# Editing a nanobody against a BclA C-terminal domain

The starting design was a 121-residue nanobody, set against loops and strands of its target, a BclA C-terminal domain-containing protein from the Terrabacteria group.

Target sequence: MPPDNAATVAPGTDVDFPQDGPTSGAAIVRTGPSTFNLSAIGTYQVLFQVSVSEAGQLVLTLDSGAGAVEQSYTVVGRATGTSQIVGMALVQTTVINSILTVRNPASESTALTITPLAGGTEPVSAHLVIMQIA

Starting nanobody: EVQLVESGGGLVQPGRSLTLSCAASGFTGDFDSMTWYRQAPGKQRELVAFIWGDRTYYADSVKGRFTISRDNAKNSIYLQMNSLRPEDTALYYCAAYSKYGPDGKYASFYWGQGTQVTVSS

Computed backbone of the complex, before any changes:
């Protein structure tokens, strides 16, 4: 059996999404392992599910050209470890080509360990769904 | 301090070519991805091309004319711009993402100051 592929997301760093999922159109473009370009000004529904070992929080960031800003109303977390952090939020952009990430908030003190098997035998990934709704 | 410095801009006639380059200083680690954006006068920033590992992307308006490449020896990328048109006139910015930044602690997204490309007869 191959070893588990764990990854650590330190405070102030972003969650990597290792594989592409299905896409439609060019409105949302993955520009790196953790970065997503939101082409149009609009409202986006964002869902994520990340299996981690530690209690902790995740937040969405937007960079509109002057540096990434944590969107504090999107913070979601879990007080106990060894399960999933699941988040859902609407994000509204004010400039075209804003960059979205999922981040371990910089104010946290605990790195999050991604659990690639989550207690099973099939690998699980961090999951992210972004959909422009307006 | 980390700086991205673009170069290679200038005034050219339509149909000609330019090569832009972007070099990092003050950072010895690897960037996870690097991107070219452009901003024409009175317009918002537009995504042009990016490179991330062996993956590349081009906006429809430049596909077939522009090519992004990376110098594997250093933290540098290039944008080869062929068959330039007046609508390619813009300030071209390099941007780079590093998950751990120069001190290995925080995700950092860096922007260059830009290099001007003007295409006119």
């Amino acid at each position: 059996m191959p070893p588990d592929n764990a990854a650590t997301v330190a405070p102030g760093t972003d969650v990597d999404f290792p594989q592409d999922g299905p896409t439609s159109g060019a409105a949302i473009v993955r520009t790196g392992p953790s970065t997503f370009n939101l082409s149009a000004i609009g409202t986006y529904q964002v869902l994520f599910q990340v299996s981690v070992s530690e209690a902790g929080q995740l937040v969405l960031t937007l960079d509109s050209g002057a540096g990434a800003v944590e969107q504090s109303y999107t913070v979601v977390g879990r007080a106990t470890g060894t399960s999933q952090i699941v988040g859902m939020a609407l994000v509204q952009t004010t400039v075209i080509n804003s960059i979205l990430t999922v981040r371990n908030p910089a104010s946290e003190s605990t790195a999050l360990t991604i659990t690639p098997l989550a207690g099973g035998t099939e690998p699980v990934s961090a999951h992210l769904v972004i959909m422009q709704i307006a | 301090e980390v700086q991205l410095v673009e170069s290679g801009g200038g005034l050219v006639q339509p149909g000609r070519s330019l090569t832009l380059s972007c070099a990092a200083s003050g950072f010895t680690g690897d960037f996870d991805s690097m991107t070219w954006y452009r901003q024409a006068p009175g317009k918002q920033r537009e995504l042009v091309a990016f490179i991330w590992g062996d993956r590349t992307y081009y906006a429809d308006s430049v596909k077939g004319r522009f090519t992004i490449s990376r110098d594997n020896a250093k933290n540098s990328i290039y944008l080869q711009m062929n068959s330039l048109r007046p609508e390619d006139t813009a300030l071209y910015y390099c941007a780079a993402y590093s998950k751990y930044g120069p001190d290995g602690k925080y995700a950092s997204f860096y922007w260059g100051q830009g290099t001007q490309v003007t295409v006119s007869s």

Every structure and every effect on binding here was a computational prediction, not a measurement. Residues are numbered sequentially along each chain, without an antibody numbering scheme.

All three binding loops took part. In CDR1, Ser33 hydrogen-bonded to the backbone of target Thr31. In CDR2, Phe50, Trp52 and Tyr57 covered the target from Val29 to Pro33, while Arg55 formed a salt bridge with target Asp20. In CDR3, Tyr97 hydrogen-bonded to target Asp14 and Ser34, Lys99 paired with target Asp16, and Phe109 rested on target Ile99. The framework added contacts, including those with target Asn37, Ile96 and Asn97.

## Round 1: Y106H

Computationally, the binder carrying Y106H bound favorably compared with the starting design. Binder Tyr106 had packed against target Gly12, whereas histidine only grazed target Gly12 and Ala106. Elsewhere, binder Arg45 gained packing on target Ile96. The smaller ring may have let the nanobody settle differently, though the local contacts did not explain the gain. Y106H was carried forward as the running best.

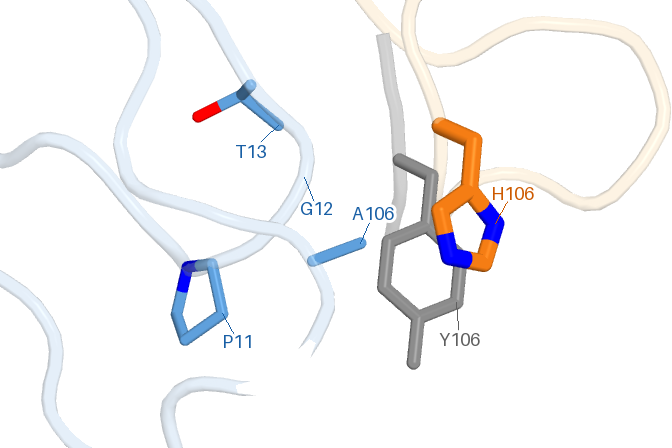
Y106H, with the old side chain in gray, the new one in orange, and target Pro11, Gly12, Thr13 and Ala106 in blue. These views use one predicted model apiece and draw its polar contacts as dashes; the discussion ignores those that don't recur across predictions.

## Round 2: F50Y+Y97F

The predicted interaction between the target and the F50Y+Y97F variant suffered badly, and the nanobody could not be placed reliably. Binder Phe50 had lain against target Val29, Arg30 and Thr31, where an added hydroxyl might crowd the fit. Y97F removed the hydroxyl that bonded to target Asp14 and Ser34. Either edit could have been responsible, and both were dropped.

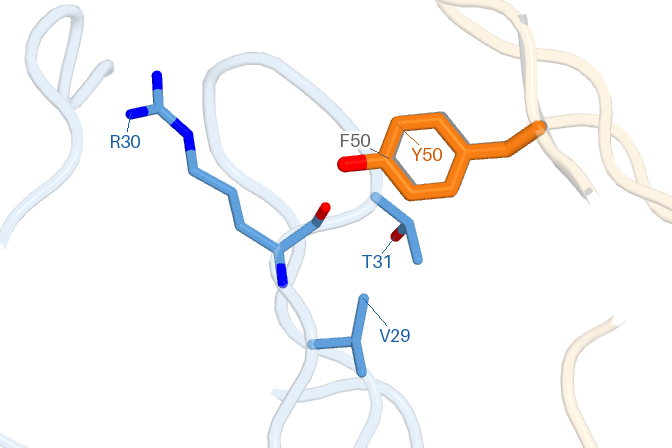
F50Y, laid onto the earlier design's pose, beside target Val29, Arg30 and Thr31.

## Round 3: R55L

With R55L in the binder, predicted affinity fell. Binder Arg55 had formed a salt bridge with target Asp20 while sitting near the like-charged target Arg30. Leucine made no lasting contact, and framework packing shifted around target Ile96 and Asn97. The salt bridge was apparently worth more than any relief from repulsion, so arginine stayed.

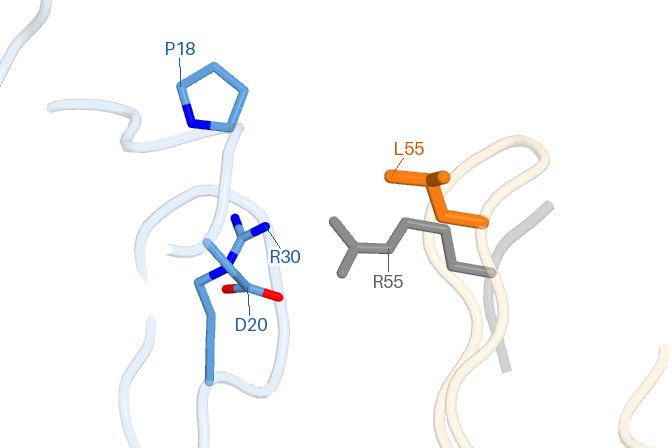
R55L with target Pro18, Asp20 and Arg30.

## Round 4: D103R+H106D

The computed effect of D103R+H106D on binding was unfavorable. Binder Asp103 had made no steady contact, and His106 had only brushed the target. The variant had no dependable pose, leaving the cause unclear. Rearranging the charges on CDR3 may have disturbed the loop's shape. Neither edit was kept.

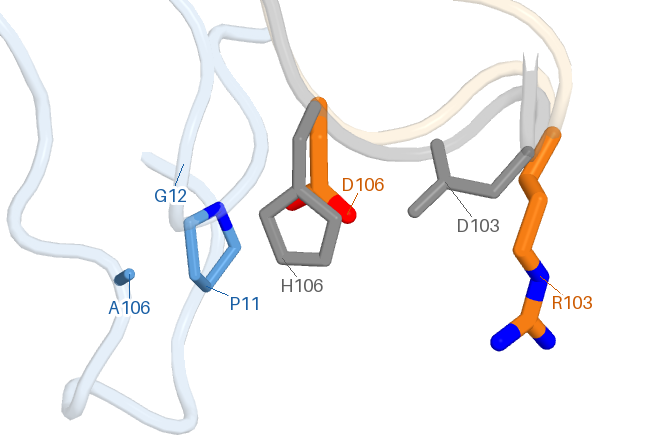
D103R+H106D with target Pro11, Gly12 and Ala106.

## Round 5: S33I

The S33I variant's affinity was estimated to be far lower than that of the running best, and its position on the target became uncertain. Binder Ser33 had hydrogen-bonded to the backbone of target Thr31. Isoleucine's side chain cannot make that bond, and its branched bulk probably fitted poorly so close to the target's main chain. Serine was retained.

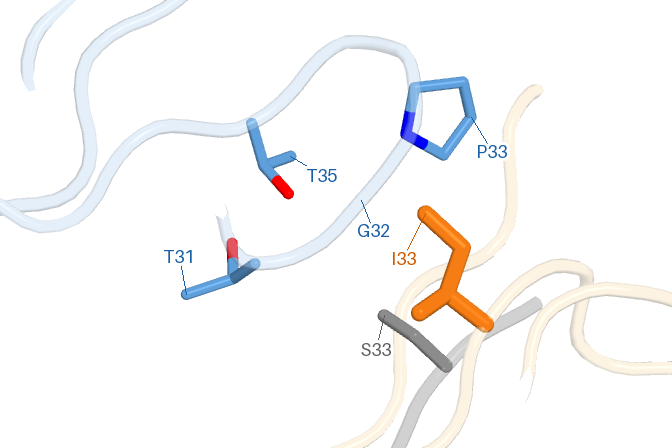
S33I with target Thr31, Gly32, Pro33 and Thr35.

## Round 6: Y97E

Next to the running best, the Y97E variant was predicted to bind much worse, with no clear binding pose. Binder Tyr97 had packed on target Thr35 and hydrogen-bonded to target Asp14 and Ser34. Glutamate removed the ring and would have brought a negative charge toward Asp14, probably trading attraction for repulsion. The edit was discarded.

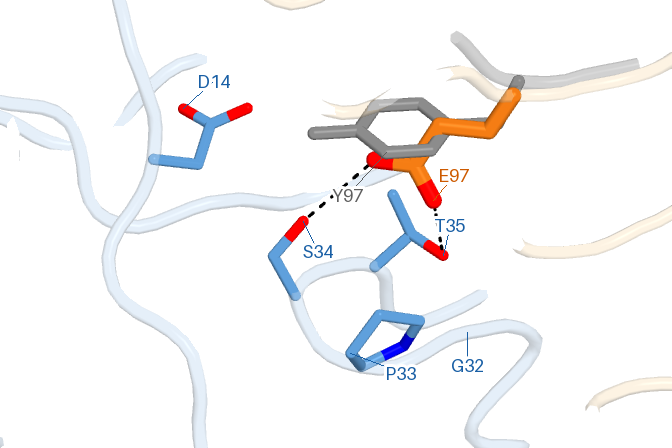
Y97E with target Asp14, Gly32, Pro33, Ser34 and Thr35.

## Round 7: Y100N+F109V

Computationally, the binder carrying Y100N+F109V bound unfavorably. In the running best, Tyr100 lay against target Pro3 and Thr13 and bonded to the backbone of target Asp4, while Phe109 covered target Ile99. Both replacements were smaller and may have lost that reach. With no trustworthy pose and two edits at once, the loss could not be assigned to either. Both were dropped.

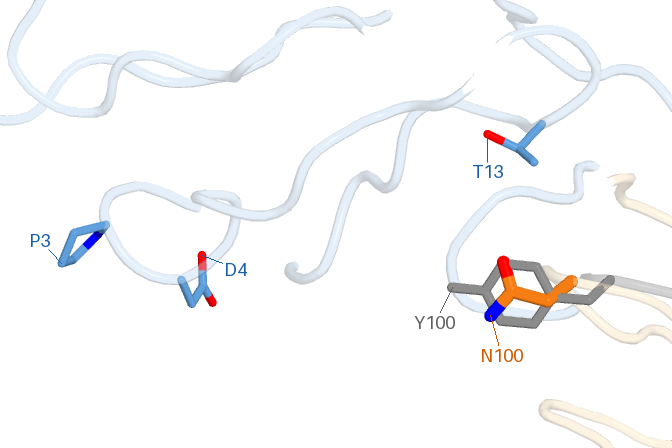
Y100N with target Pro3, Asp4 and Thr13.

## Round 8: Y100S

The modelled interaction between the target and the Y100S variant suffered severely, and no convincing pose emerged. This time binder position 100 had changed alone. Serine kept a hydroxyl, but was probably too short to replace tyrosine's packing on target Pro3 and Thr13 or its bond to target Asp4. Tyrosine stayed.

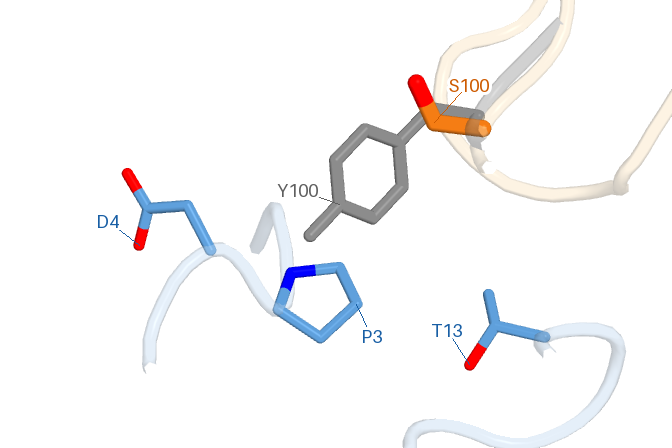
Y100S, laid onto the earlier design's pose, beside target Pro3, Asp4 and Thr13.

## Round 9: A107S

When A107S went into the binder, predicted affinity rose. Binder Ala107 had made a backbone-to-backbone hydrogen bond with target Gly12. Serine kept it, packed on target Thr13 and Asp14, and bonded to both the side chain and backbone of Asp14. Its own backbone also bonded to target Arg103.

A small hydroxyl seemed well suited to this polar spot, even though binder Tyr97 exchanged its hydrogen bond with target Ser34 for packing. A107S joined Y106H in the running best.

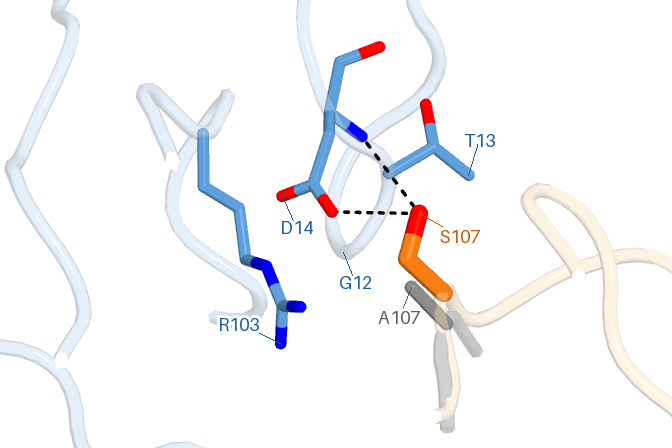
A107S with target Gly12, Thr13, Asp14 and Arg103.

## Round 10: S107Q+F109M

S107Q+F109M had a strongly unfavorable predicted effect on binding, leaving the nanobody's placement unresolved. Glutamine may have been too long to reproduce binder Ser107's close bonds around target Asp14. Methionine put a flexible chain where binder Phe109's ring had met target Ile99. Their effects could not be separated, and neither was kept.

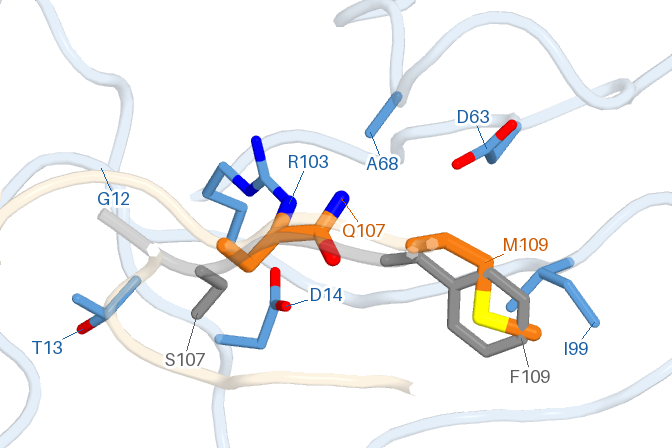
S107Q+F109M with target residues including Gly12, Asp14, Ile99 and Arg103.

## Round 11: R55I+S107Y

The R55I+S107Y variant's affinity was estimated to be far below that of the running best, and its pose was unreliable. The pair removed both the binder's charged partner for target Asp20 and the small hydroxyl beside target Asp14. Losing two polar anchors together plausibly explained the drop, and the pair was rejected.

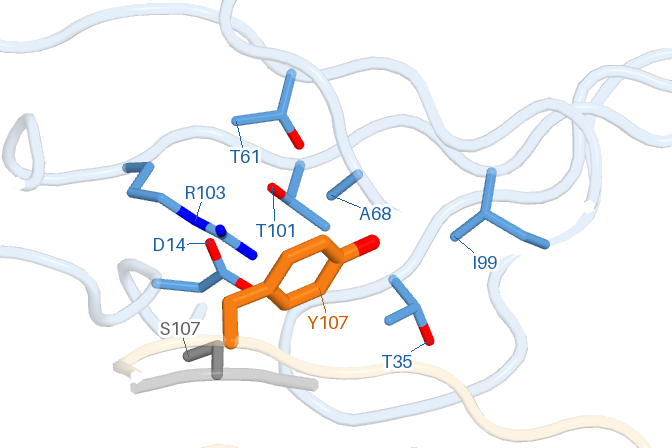
S107Y, laid onto the earlier design's pose, with target residues including Asp14, Thr35, Ile99 and Arg103.

## Round 12: F50N+F109R

Next to the running best, the F50N+F109R variant was predicted to bind better. Binder Phe50 had spread over target Val29, Arg30 and Thr31, whereas asparagine packed on Thr31 and hydrogen-bonded to its backbone. Binder Arg109 still lay on target Ile99, presumably using the hydrocarbon part of its side chain.

Binder Leu47 also gained packing on target Asn37, and Tyr97 recovered its bond to target Ser34. The new backbone bond was a plausible source of the gain, but neither edit was tried alone. Both were carried forward.

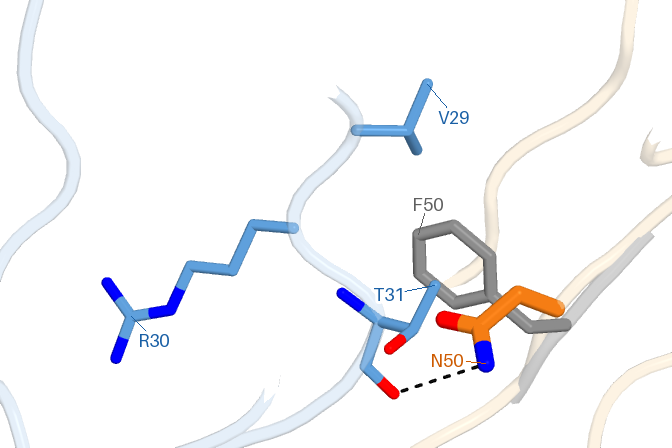
F50N with target Val29, Arg30 and Thr31.

## Round 13: K105L

Computationally, the binder carrying K105L bound comparably to the running best. Lysine and leucine alike only skimmed target Pro11, Gly12 and Thr13, suggesting that charge mattered little here. Binder Ser107 lost its packing on target Asp14 without evident cost. The edit was not adopted.

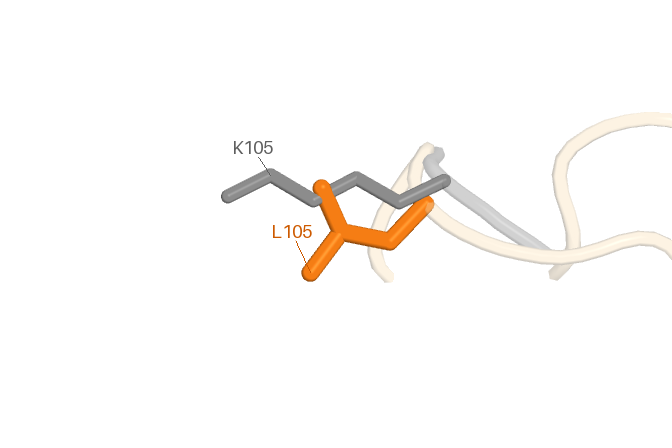
K105L, with no target residue close enough to be drawn.

## Round 14: D30T

The predicted interaction with the target was essentially unaffected by D30T. Neither aspartate nor threonine at this CDR1 position held a contact with the target, so there was probably little to gain or lose. The running best kept Asp30.

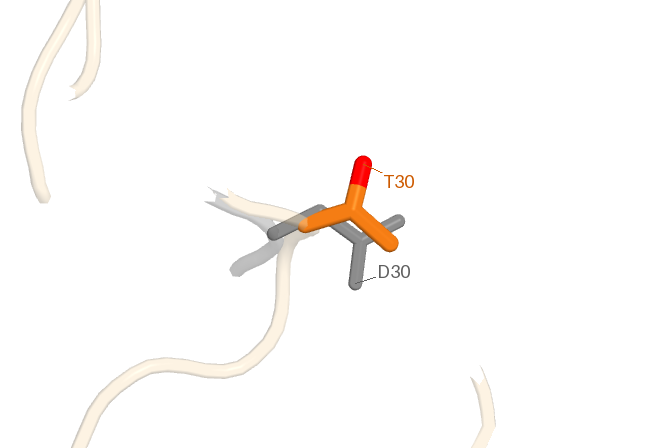
D30T, with no target residue near enough to show.

## Round 15: K105S

With K105S in the binder, predicted affinity held about level. Serine lightly touched target Pro11 and Thr13, giving up lysine's faint contact with Gly12. Binder Tyr100 gained a bond to the backbone of target Thr8, while binder Tyr37 lost one to target Asn37. Position 105 again looked tolerant, and lysine stayed.

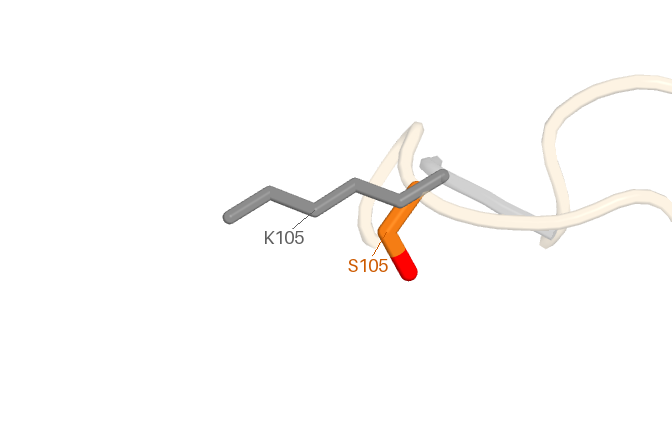
K105S, with no target residue within drawing range.

## Round 16: S107Y

The computed effect of S107Y on binding was roughly neutral. Tyrosine gave up serine's bonds to target Gly12, Asp14 and Arg103, and instead packed on target Thr35, Asp63 and Ile99. Binder Arg109 gained a bond to the backbone of target Asn97, while binder Tyr97 lost its bond to Asp14 and Lys99 lost some packing.

New contacts apparently offset the old ones. This hinted that R55I had mattered in round 11, although binder positions 50 and 109 had changed since then. Serine was retained.

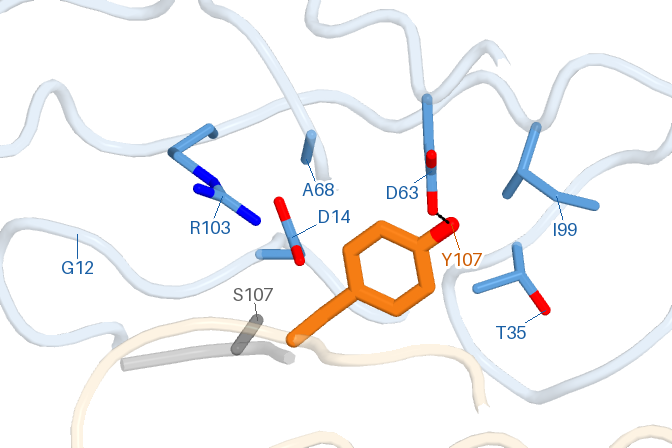
S107Y with target residues including Gly12, Asp14, Thr35, Asp63 and Ile99.

## Round 17: D30T+P102A

The D30T+P102A variant's affinity was estimated to be higher than that of the running best. Neither binder position made steady contact before or after. Elsewhere, binder Tyr37 lost its bond to target Asn37 and Lys99 lost packing on target Asp16, so the contacts did not explain the gain.

D30T alone had changed little, which pointed to P102A or the combination. Removing proline may have let CDR3 adopt a less strained shape. Both edits were kept.

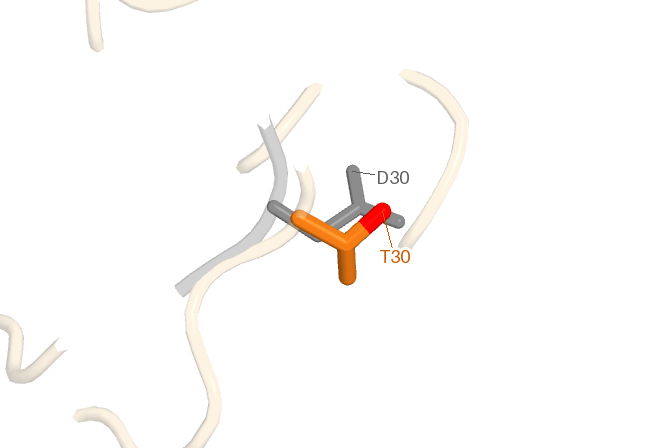
D30T, with no target residue close enough to appear.

## What this target wants from a binder

The overall best design carried D30T+F50N+P102A+Y106H+A107S+F109R. It had a confidently modelled interface and was predicted to bind far better than the start.

Final nanobody: EVQLVESGGGLVQPGRSLTLSCAASGFTGTFDSMTWYRQAPGKQRELVANIWGDRTYYADSVKGRFTISRDNAKNSIYLQMNSLRPEDTALYYCAAYSKYGADGKHSSRYWGQGTQVTVSS

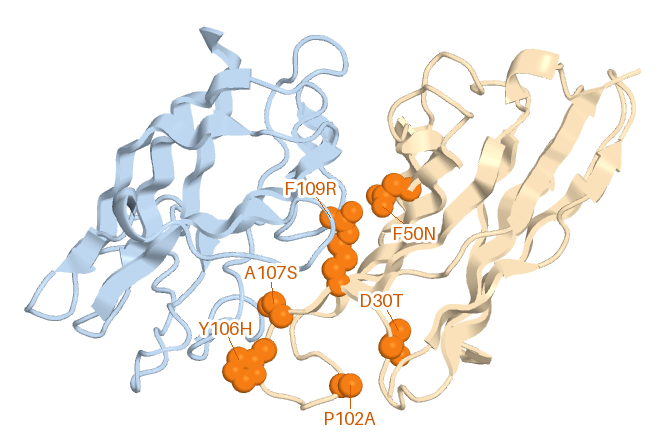
The final complex, with the target in pale blue, the binder in pale orange and the side chains that differ from the start as orange spheres.

The predictions favored well-placed polar groups along two stretches of the target. Around target Thr31, they favored small hydrogen-bonding side chains, binder Ser33 and Asn50, alongside the packing of Trp52 and Tyr57, which were never edited. Along target Gly12 to Asp20, the interface rested on the aromatic binder residues Tyr97 and Tyr100, the small hydroxyl of Ser107, and the positive charges of Lys99 and Arg55 facing target Asp16 and Asp20.

There was room for alternatives. Tyrosine roughly matched serine at binder position 107 in a late design, either phenylalanine or arginine at 109 could cover target Ile99, and position 105 accepted both leucine and serine. At 106, histidine was favored over tyrosine.

The clearest things to avoid, by these predictions, were a bulky hydrophobic residue at binder position 33, an acid at 97, a short side chain at 100, and loss of the positive charge at 55.